# Editing a nanobody against cytidine deaminase

Our target is cytidine deaminase: MDNIELLRLAEDARQHSYAPYSGFRVGAALLTKSGKVYTGCNIECASLGGTNCAERTAIFKAISEGDKDIYKIAIASDNSENNEQTYPCGICRQVIIEFGSDIKIITGYTKGEVFEHSIKDLLPNYFSGNDLK

Our starting binder is a nanobody: EVQLVESGGGLVQAGGSLRLSCAASGFTSSIPHYTWYRQAPGKEREWVAAIDSYGETRYADSVKGRFTISRDNSKNTVYLQMNSLKPEDTAVYYCNVLSRLRPHVYQLYWGQGTQVTVSS

Modelled complex:
Amino acid sequence: MDNIELLRLAEDARQHSYAPYSGFRVGAALLTKSGKVYTGCNIECASLGGTNCAERTAIFKAISEGDKDIYKIAIASDNSENNEQTYPCGICRQVIIEFGSDIKIITGYTKGEVFEHSIKDLLPNYFSGNDLK
Amino acid sequence: EVQLVESGGGLVQAGGSLRLSCAASGFTSSIPHYTWYRQAPGKEREWVAAIDSYGETRYADSVKGRFTISRDNSKNTVYLQMNSLKPEDTAVYYCNVLSRLRPHVYQLYWGQGTQVTVSS
């Protein structure tokens, strides 16, 4: 699967967003090494600490199904169409890197430019399980 | 049982043409994405071309202008028309299909491959 097709799945996943408070739709598509794709969207809660981002929605689905070897995550938002890249927030960066420092992050827009990042470049010197020992 | 069967490979002289087909069967839903890959001996598998459910096509730079991907949704079949073939196009060509298993979950499937050999 190429990066543009994965990003298209992320773009399409936005249509299921529950964002009554921000009006800002985000979609994510997560490719595992087993060859599965899990999509997710942002799900807001009036208690803002209960809000769940698109990438965590996809991650939690894959992990809860026992599919833990994450290869790539594509992220798209309503702002992607304005030549803006949608990066994961700091919390989501930490959650992503928990499952691998070599995970690729795909951003951009399928009708524009598509970019690839490494999660470890987005979160250098990250806190890990080794720091808890 | 899900099956992908590639056909249309063979031996052809440089400058010649081949049309590859990949017939998909056993899928319970429409196929949103088809991809062709190829793998030459001793090399990594290389992305070649893709077509999505909207009919939008994309090509690797090495094949642009020479190869054309198309799909027939009534037959669940994707085609790769390969023109102006070069010895560098010699490889096993694989069909790859993305299929929806359930809402928000998809699976990639691979065919067995078809050999394309381009002689000088």
């Amino acid at each position: 699967m190429d990066n543009i097709e994965l990003l298209r799945l992320a773009e399409d996943a936005r249509q299921h967003s529950y964002a009554p408070y921000s009006g800002f739709r985000v979609g994510a598509a997560l490719l595992t090494k087993s060859g599965k794709v899990y999509t997710g969207c942002n799900i807001e809660c009036a208690s803002l600490g209960g809000t769940n981002c698109a990438e965590r929605t996809a991650i939690f689905k894959a992990i809860s199904e026992g599919d833990k070897d994450i290869y790539k995550i594509a992220i798209a938002s309503d702002n992607s169409e304005n030549n803006e890249q949608t990066y994961p927030c700091g919390i989501c960066r930490q959650v992503i890197i928990e499952f691998g420092s070599d995970i690729k992050i795909i951003t951009g827009y399928t009708k524009g430019e598509v970019f690839e990042h490494s999660i470890k470049d987005l979160l250098p010197n990250y806190f890990s399980g080794n720091d808890l020992k | 049982e899900v099956q992908l069967v590639e056909s249309g490979g063979g031996l052809v002289q440089a400058g010649g043409s081949l049309r590859l087909s990949c017939a998909a069967s056993g899928f319970t839903s429409s196929i949103p994405h088809y991809t062709w890959y190829r793998q030459a001996p001793g090399k990594e598998r290389e992305w070649v071309a893709a077509i999505d459910s909207y009919g939008e096509t994309r090509y690797a730079d090495s094949v642009k202008g020479r190869f054309t991907i198309s799909r027939d949704n009534s037959k669940n079949t994707v085609y790769l028309q390969m023109n102006s073939l070069k010895p560098e196009d010699t490889a096993v060509y694989y069909c790859n299909v993305l299929s929806r298993l359930r809402p928000h979950v998809y699976q990639l499937y691979w065919g067995q491959g078809t050999q394309v050999t381009v002689s000088s």

Residues are numbered sequentially along each chain, without antibody numbering. All structures and outcomes are computed, and none has been confirmed by experiment.

The site spans the target's N-terminus, a helix bearing Glu5, Arg8 and Leu9, and a strand running from Gly35 to Thr39. The binder's CDR3 pairs with that strand through backbone hydrogen bonds, while its CDR1, CDR2 and framework meet the N-terminal region. Each step edits the best design so far, which we call the parent sequence.

## Step 1: Pro32Val

Set against the parent sequence, Pro32Val is predicted to bind better. Neither residue makes steady target contact from this CDR1 position, so contacts don't explain the gain, though removing proline may relax the loop. We keep the edit.

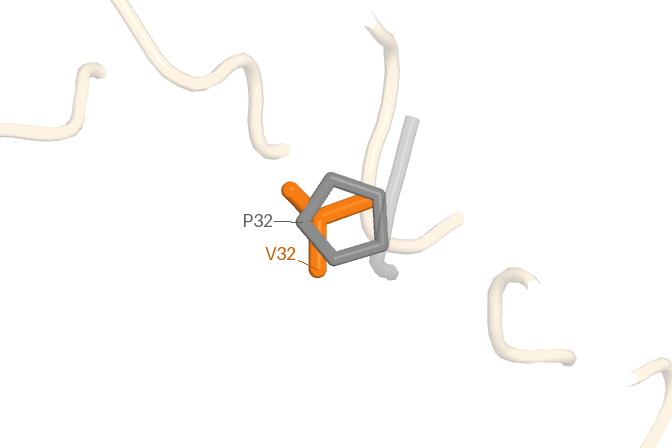
Pro32Val, with no target residue close enough to draw; close-ups show old side chains gray, new ones orange and target residues blue. Each close-up shows one of several predicted models, with close polar atoms joined by dashes; the text counts only contacts that most of the models share.

## Step 2: His33Ser+Tyr54Arg

His33Ser+Tyr54Arg behaves as an improved binder in the prediction. In CDR1, serine hydrogen-bonds to target Glu5, which histidine only grazes in the parent sequence; the binder's Thr35 and Arg58 lose their bonds to that glutamate. In CDR2, Arg54 replaces a tyrosine with no steady contact and sits near the like-charged target Arg8. Serine seems the likelier help, but neither edit is tested alone. Both carry forward.

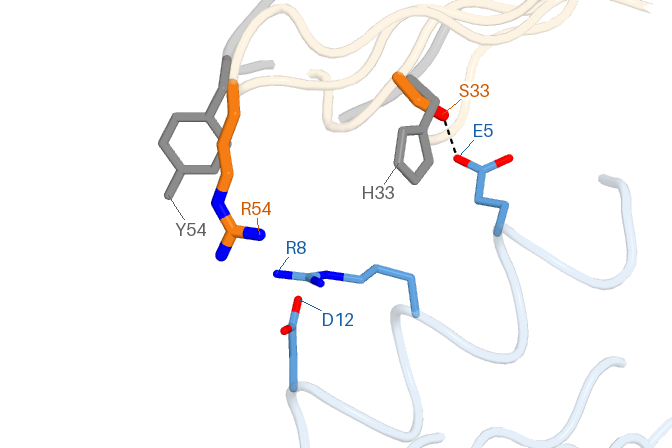
His33Ser+Tyr54Arg with target Glu5, Arg8 and Asp12.

## Step 3: Arg54Gly+Tyr106Asp

With Arg54Gly+Tyr106Asp, predicted binding is greatly diminished, and no reliable pose emerges. Glycine removes the like charge near target Arg8. Aspartate, though, replaces a CDR3 ring resting on target Leu9, Val37 and Thr39, and a small charged group probably suits that largely nonpolar patch poorly.

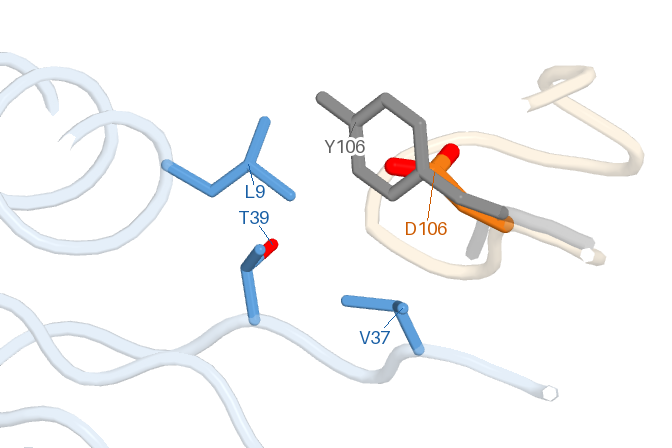
Tyr106Asp with target Leu9, Val37 and Thr39.

## Step 4: Arg58Tyr+Tyr106Val

Arg58Tyr+Tyr106Val may render the binder far less potent, since the prediction cannot place it convincingly. In CDR2, tyrosine cannot reproduce Arg58's salt bridge to target Asp2, and valine has much less reach than Tyr106. Either change could be responsible.

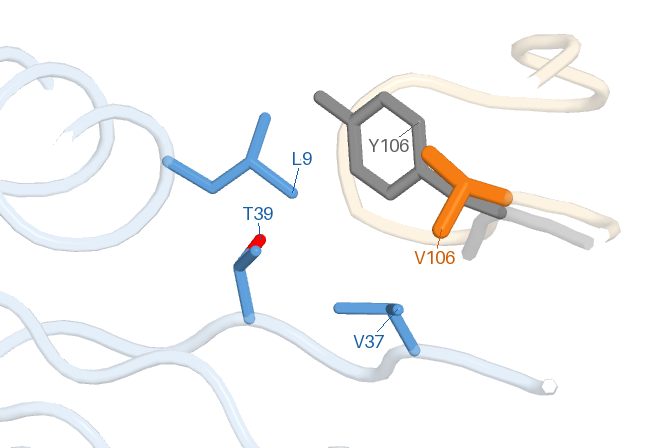
Tyr106Val, laid onto the earlier design's pose, with target Leu9, Val37 and Thr39.

## Step 5: Arg58Leu+Arg102Lys+Gln107His

Arg58Leu+Arg102Lys+Gln107His is expected to bind far less tightly than the parent sequence. There, Arg58 pairs with target Asp2, CDR3's Arg102 pairs with target Glu65, and Gln107 hydrogen-bonds to the target backbone at Ser34 and Gly35. With all three changed, the pose is too uncertain to assign blame.

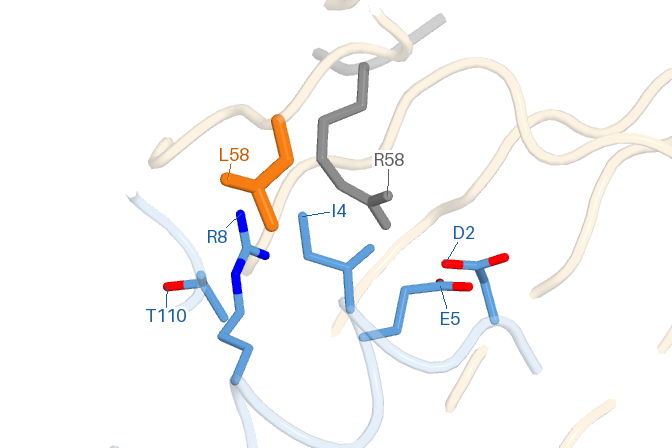
Arg58Leu with target Asp2, Ile4, Glu5 and Arg8.

## Step 6: Leu98Pro

After Leu98Pro, the modelled binder holds on far more loosely, with no dependable pose. Leucine, at the base of CDR3, nestles against target Met1 and Glu5. Proline lacks its shape and may also distort the backbone.

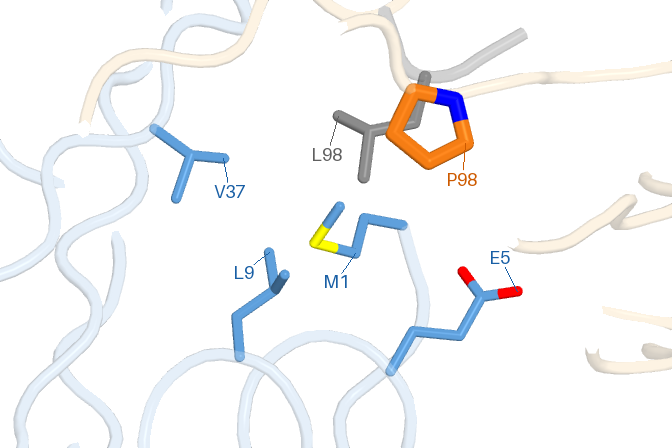
Leu98Pro with target Met1, Glu5, Leu9 and Val37.

## Step 7: Leu98Val+Arg102Lys+Val105Met

Against the parent sequence, Leu98Val+Arg102Lys+Val105Met has far inferior predicted binding. Val98 reaches target Met1 but no longer Glu5. Lys102, though still positive, loses the salt bridge to target Glu65. Met105 keeps target Tyr38 but gives up Lys36. These modest-looking swaps may add up.

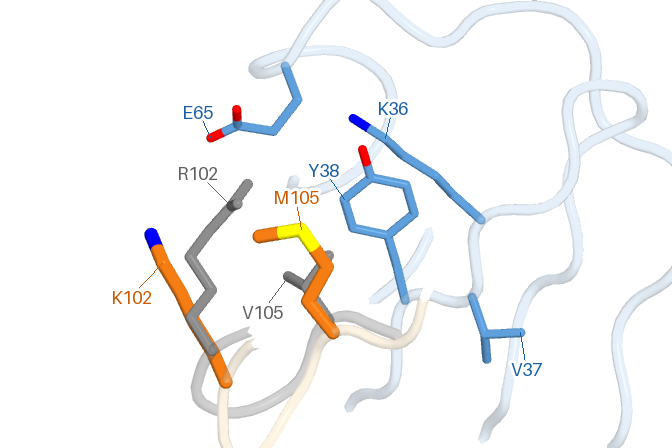
Val105Met and Arg102Lys with target Lys36, Val37, Tyr38 and Glu65.

## Step 8: His104Asp+Tyr106Ile+Leu108Tyr

His104Asp+Tyr106Ile+Leu108Tyr behaves as a severely compromised binder in the model, without a trustworthy pose. The original residues make backbone hydrogen bonds to target Thr39, Val37 and Gly35, respectively. Changing all three side chains may unseat that strand pairing.

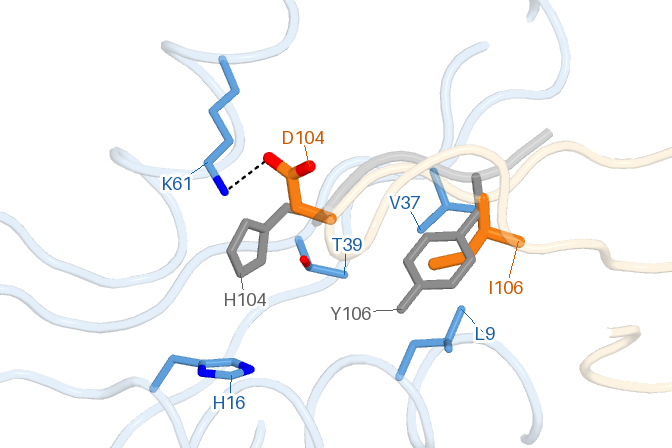
His104Asp and Tyr106Ile with target Leu9, His16, Val37 and Thr39.

## Step 9: Val105Ala+Gln107Tyr

With Val105Ala+Gln107Tyr, predicted binding falls steeply and the pose is unresolved. Alanine offers less surface to target Lys36 and Tyr38, while tyrosine may be unable to copy glutamine's bonds to the target backbone. We cannot separate the two.

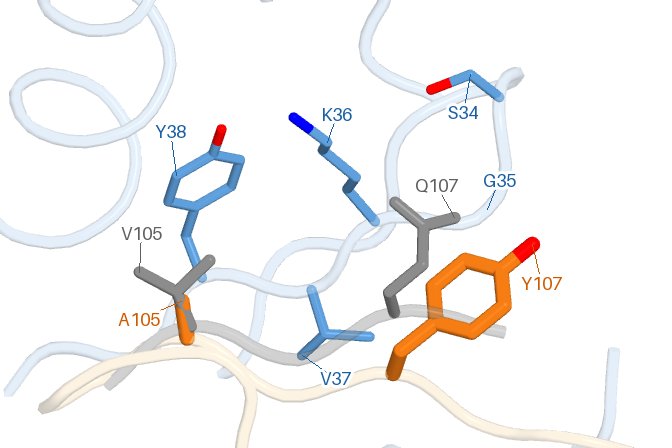
Gln107Tyr and Val105Ala with target Ser34 through Tyr38.

## Step 10: Leu98Ile

Leu98Ile is predicted to make the binder far less potent. Isoleucine still touches target Met1 and Glu5, and small gains and losses appear elsewhere, so contacts hardly explain such a drop. Perhaps branching nearer the backbone spoils a close fit.

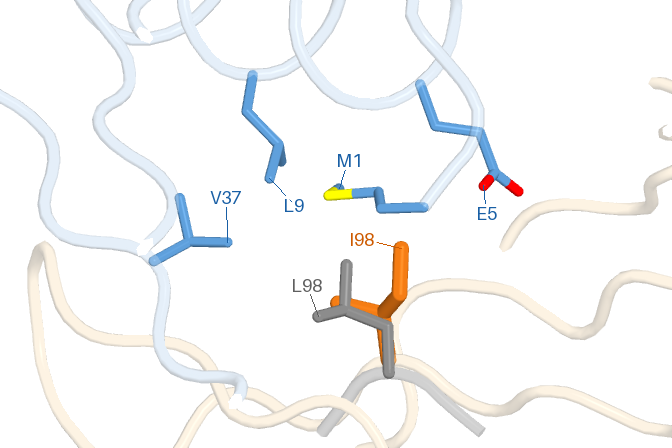
Leu98Ile with target Met1, Glu5, Leu9 and Val37.

## Step 11: Ser29Asn+Ser53Asp+Leu101Ile

Ser29Asn+Ser53Asp+Leu101Ile is expected to bind more tightly than the parent sequence. In CDR2, Asp53 forms a salt bridge with target Arg8 where serine had no steady contact, and the binder's Arg54 now lies against that arginine too. Position 29 in CDR1 stays uninvolved, and position 101 in CDR3 still only brushes target Lys36. A few CDR3 contacts disappear. The new charge pair is a plausible cause, though it is not isolated. All three edits carry forward.

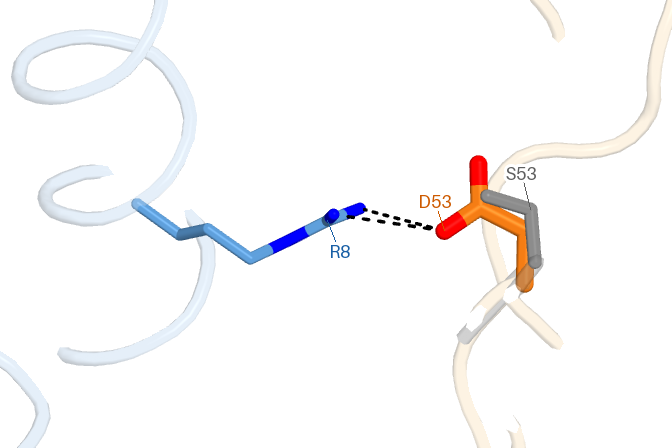
Ser53Asp with target Arg8.

## Step 12: Thr35Lys+Tyr106His

After Thr35Lys+Tyr106His, the binder's predicted hold is far looser. Lys35 in CDR1 gains a salt bridge to target Glu5, which threonine scarcely reached. His106 keeps the backbone bond and its contact with target Leu9, but loses packing against Val37 and Thr39. An added salt bridge is no guarantee of improvement.

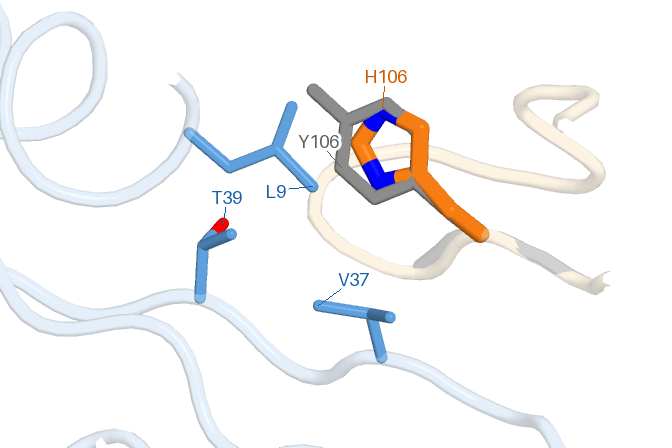
Tyr106His with target Leu9, Val37 and Thr39.

## Step 13: Tyr106Arg

Compared with the parent sequence, Tyr106Arg has inferior computed binding. Like histidine, arginine keeps the backbone bond and target Leu9 but stops packing against Val37 and Thr39. Contacts gained elsewhere don't compensate. This lone edit suggests that tyrosine's broad ring covers the patch better.

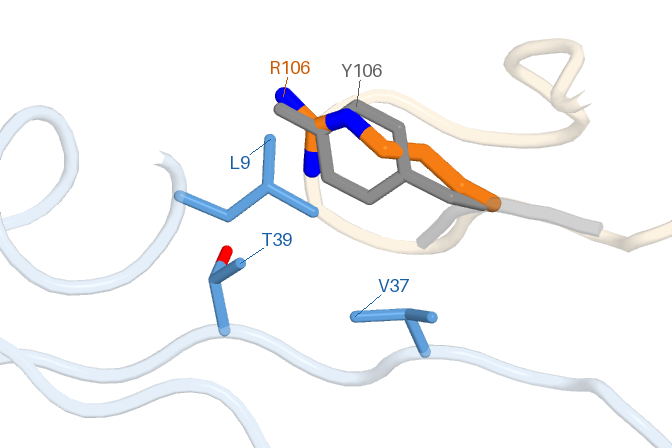
Tyr106Arg with target Leu9, Val37 and Thr39.

## Step 14: Ile101Leu

Ile101Leu behaves in the model as roughly equivalent to the parent sequence. The restored leucine leans more on target Lys36, while the binder's Arg54 loses its packing against target Arg8. This suggests isoleucine contributed little in step 11. We stay with Ile101.

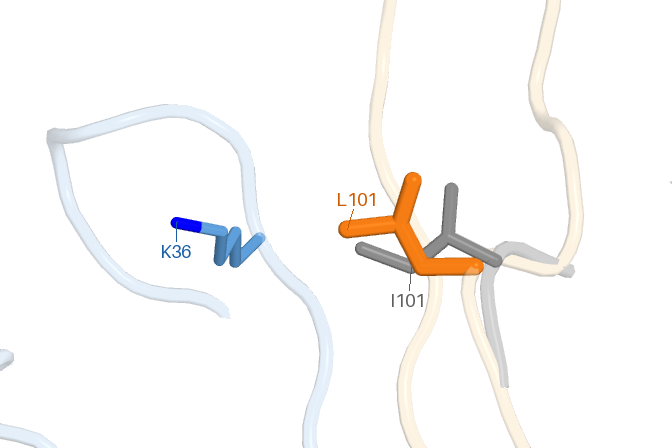
Ile101Leu with target Lys36.

## Step 15: His104Met

With His104Met, predicted binding is about preserved. Methionine keeps the contact with target His16 and the backbone pairing with Thr39, and adds packing against that threonine. The backbone may matter more here than the ring. His104 stays.

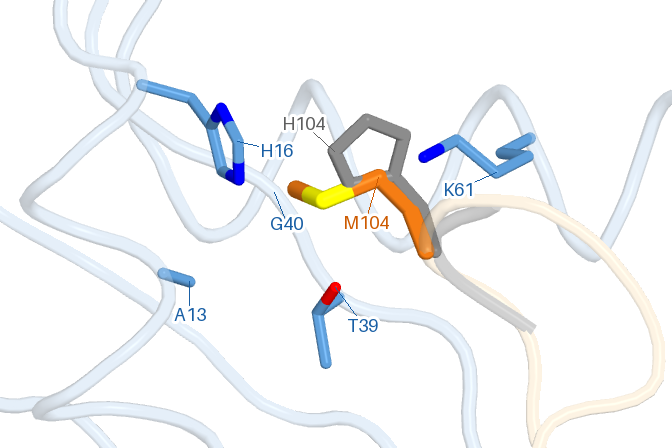
His104Met with target His16, Thr39 and Lys61.

## Step 16: Leu98Trp

Leu98Trp is predicted to leave the binder far less potent. Tryptophan keeps target Met1 and spreads across Leu31 and Gly35 to Val37. However, the binder's Ser33 loses its bond to target Glu5, and its Tyr37 and Leu108 lose target Met1. The bulky ring seems to displace its neighbours.

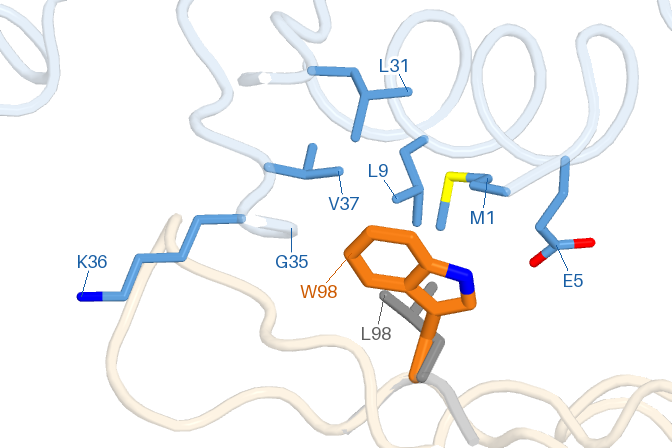
Leu98Trp with target Met1, Glu5, Leu31 and Gly35 through Val37.

## Step 17: Arg58Gln+Arg102Thr+Tyr106Phe

Arg58Gln+Arg102Thr+Tyr106Phe is expected to bind far less tightly than the parent sequence. Phenylalanine retains all of tyrosine's contacts, and Gln58 still touches target Ile4. The salt bridges to target Asp2 and Glu65 both vanish, making the lost arginines the likelier cause.

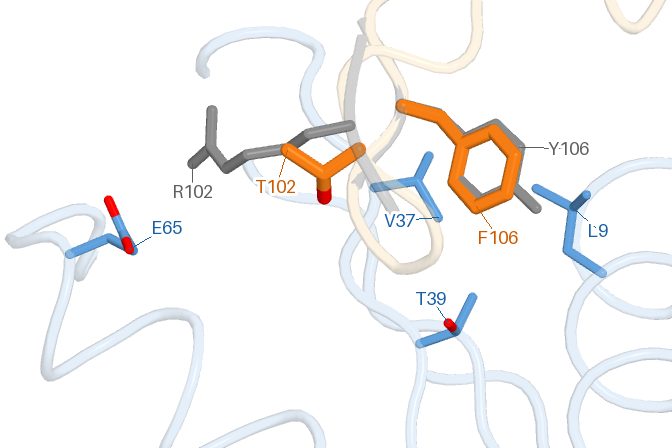
Tyr106Phe and Arg102Thr with target Leu9, Val37, Thr39 and Glu65.

## Step 18: Leu98Gly

After Leu98Gly, the modelled binder holds on far more loosely. Glycine makes no steady target contact, probably leaving a gap beside target Met1. New bonds from the binder's Arg58 to target Glu5 and its Asn96 to target Met1 don't compensate.

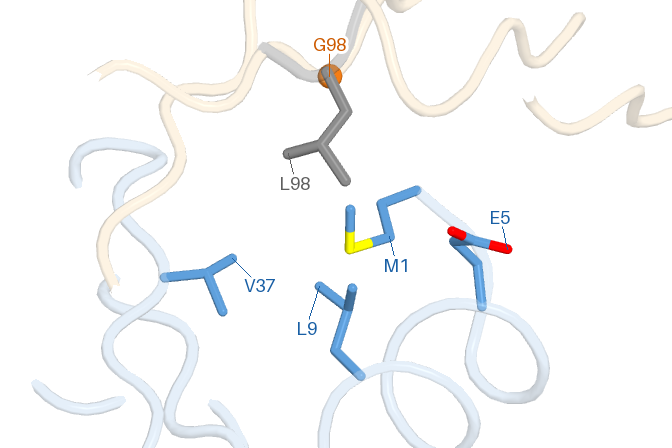
Leu98Gly with target Met1, Glu5, Leu9 and Val37.

## What this target wants

The best design comes from step 11 and carries Ser29Asn+Pro32Val+His33Ser+Ser53Asp+Tyr54Arg+Leu101Ile. Its interface is confidently modelled, and it is predicted to bind far better than the start.

Here is its sequence: EVQLVESGGGLVQAGGSLRLSCAASGFTNSIVSYTWYRQAPGKEREWVAAIDDRGETRYADSVKGRFTISRDNSKNTVYLQMNSLKPEDTAVYYCNVLSRIRPHVYQLYWGQGTQVTVSS

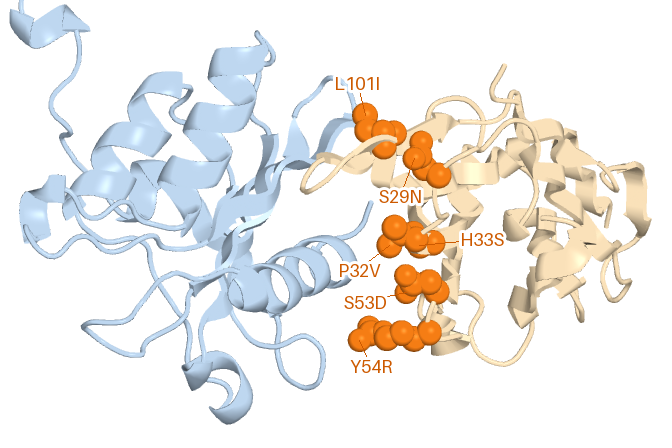
The final complex, with the target pale blue, the binder pale orange and side chains that differ from the start as orange spheres.

The predictions favor keeping CDR3 paired with the target strand through binder positions 104, 106 and 108. Position 106 appears to want a broad aromatic ring over target Leu9, Val37 and Thr39. Position 98 wants leucine specifically, since smaller, larger and even isomeric replacements all fare far worse. Binder Val105, Gln107 and Leu108 are best retained, though they are only tested in combinations, while positions 101 and 104 tolerate the swaps tried alone.

Around that core, the predictions favor complementary partners: binder Arg58 for target Asp2, Arg102 for Glu65, Asp53 for Arg8 and Ser33 for Glu5, although none is tested by itself. They argue against reshaping Leu98, shrinking or charging Tyr106, and giving up the arginine salt bridges. They also warn against adding a contact at the expense of those already holding the interface together.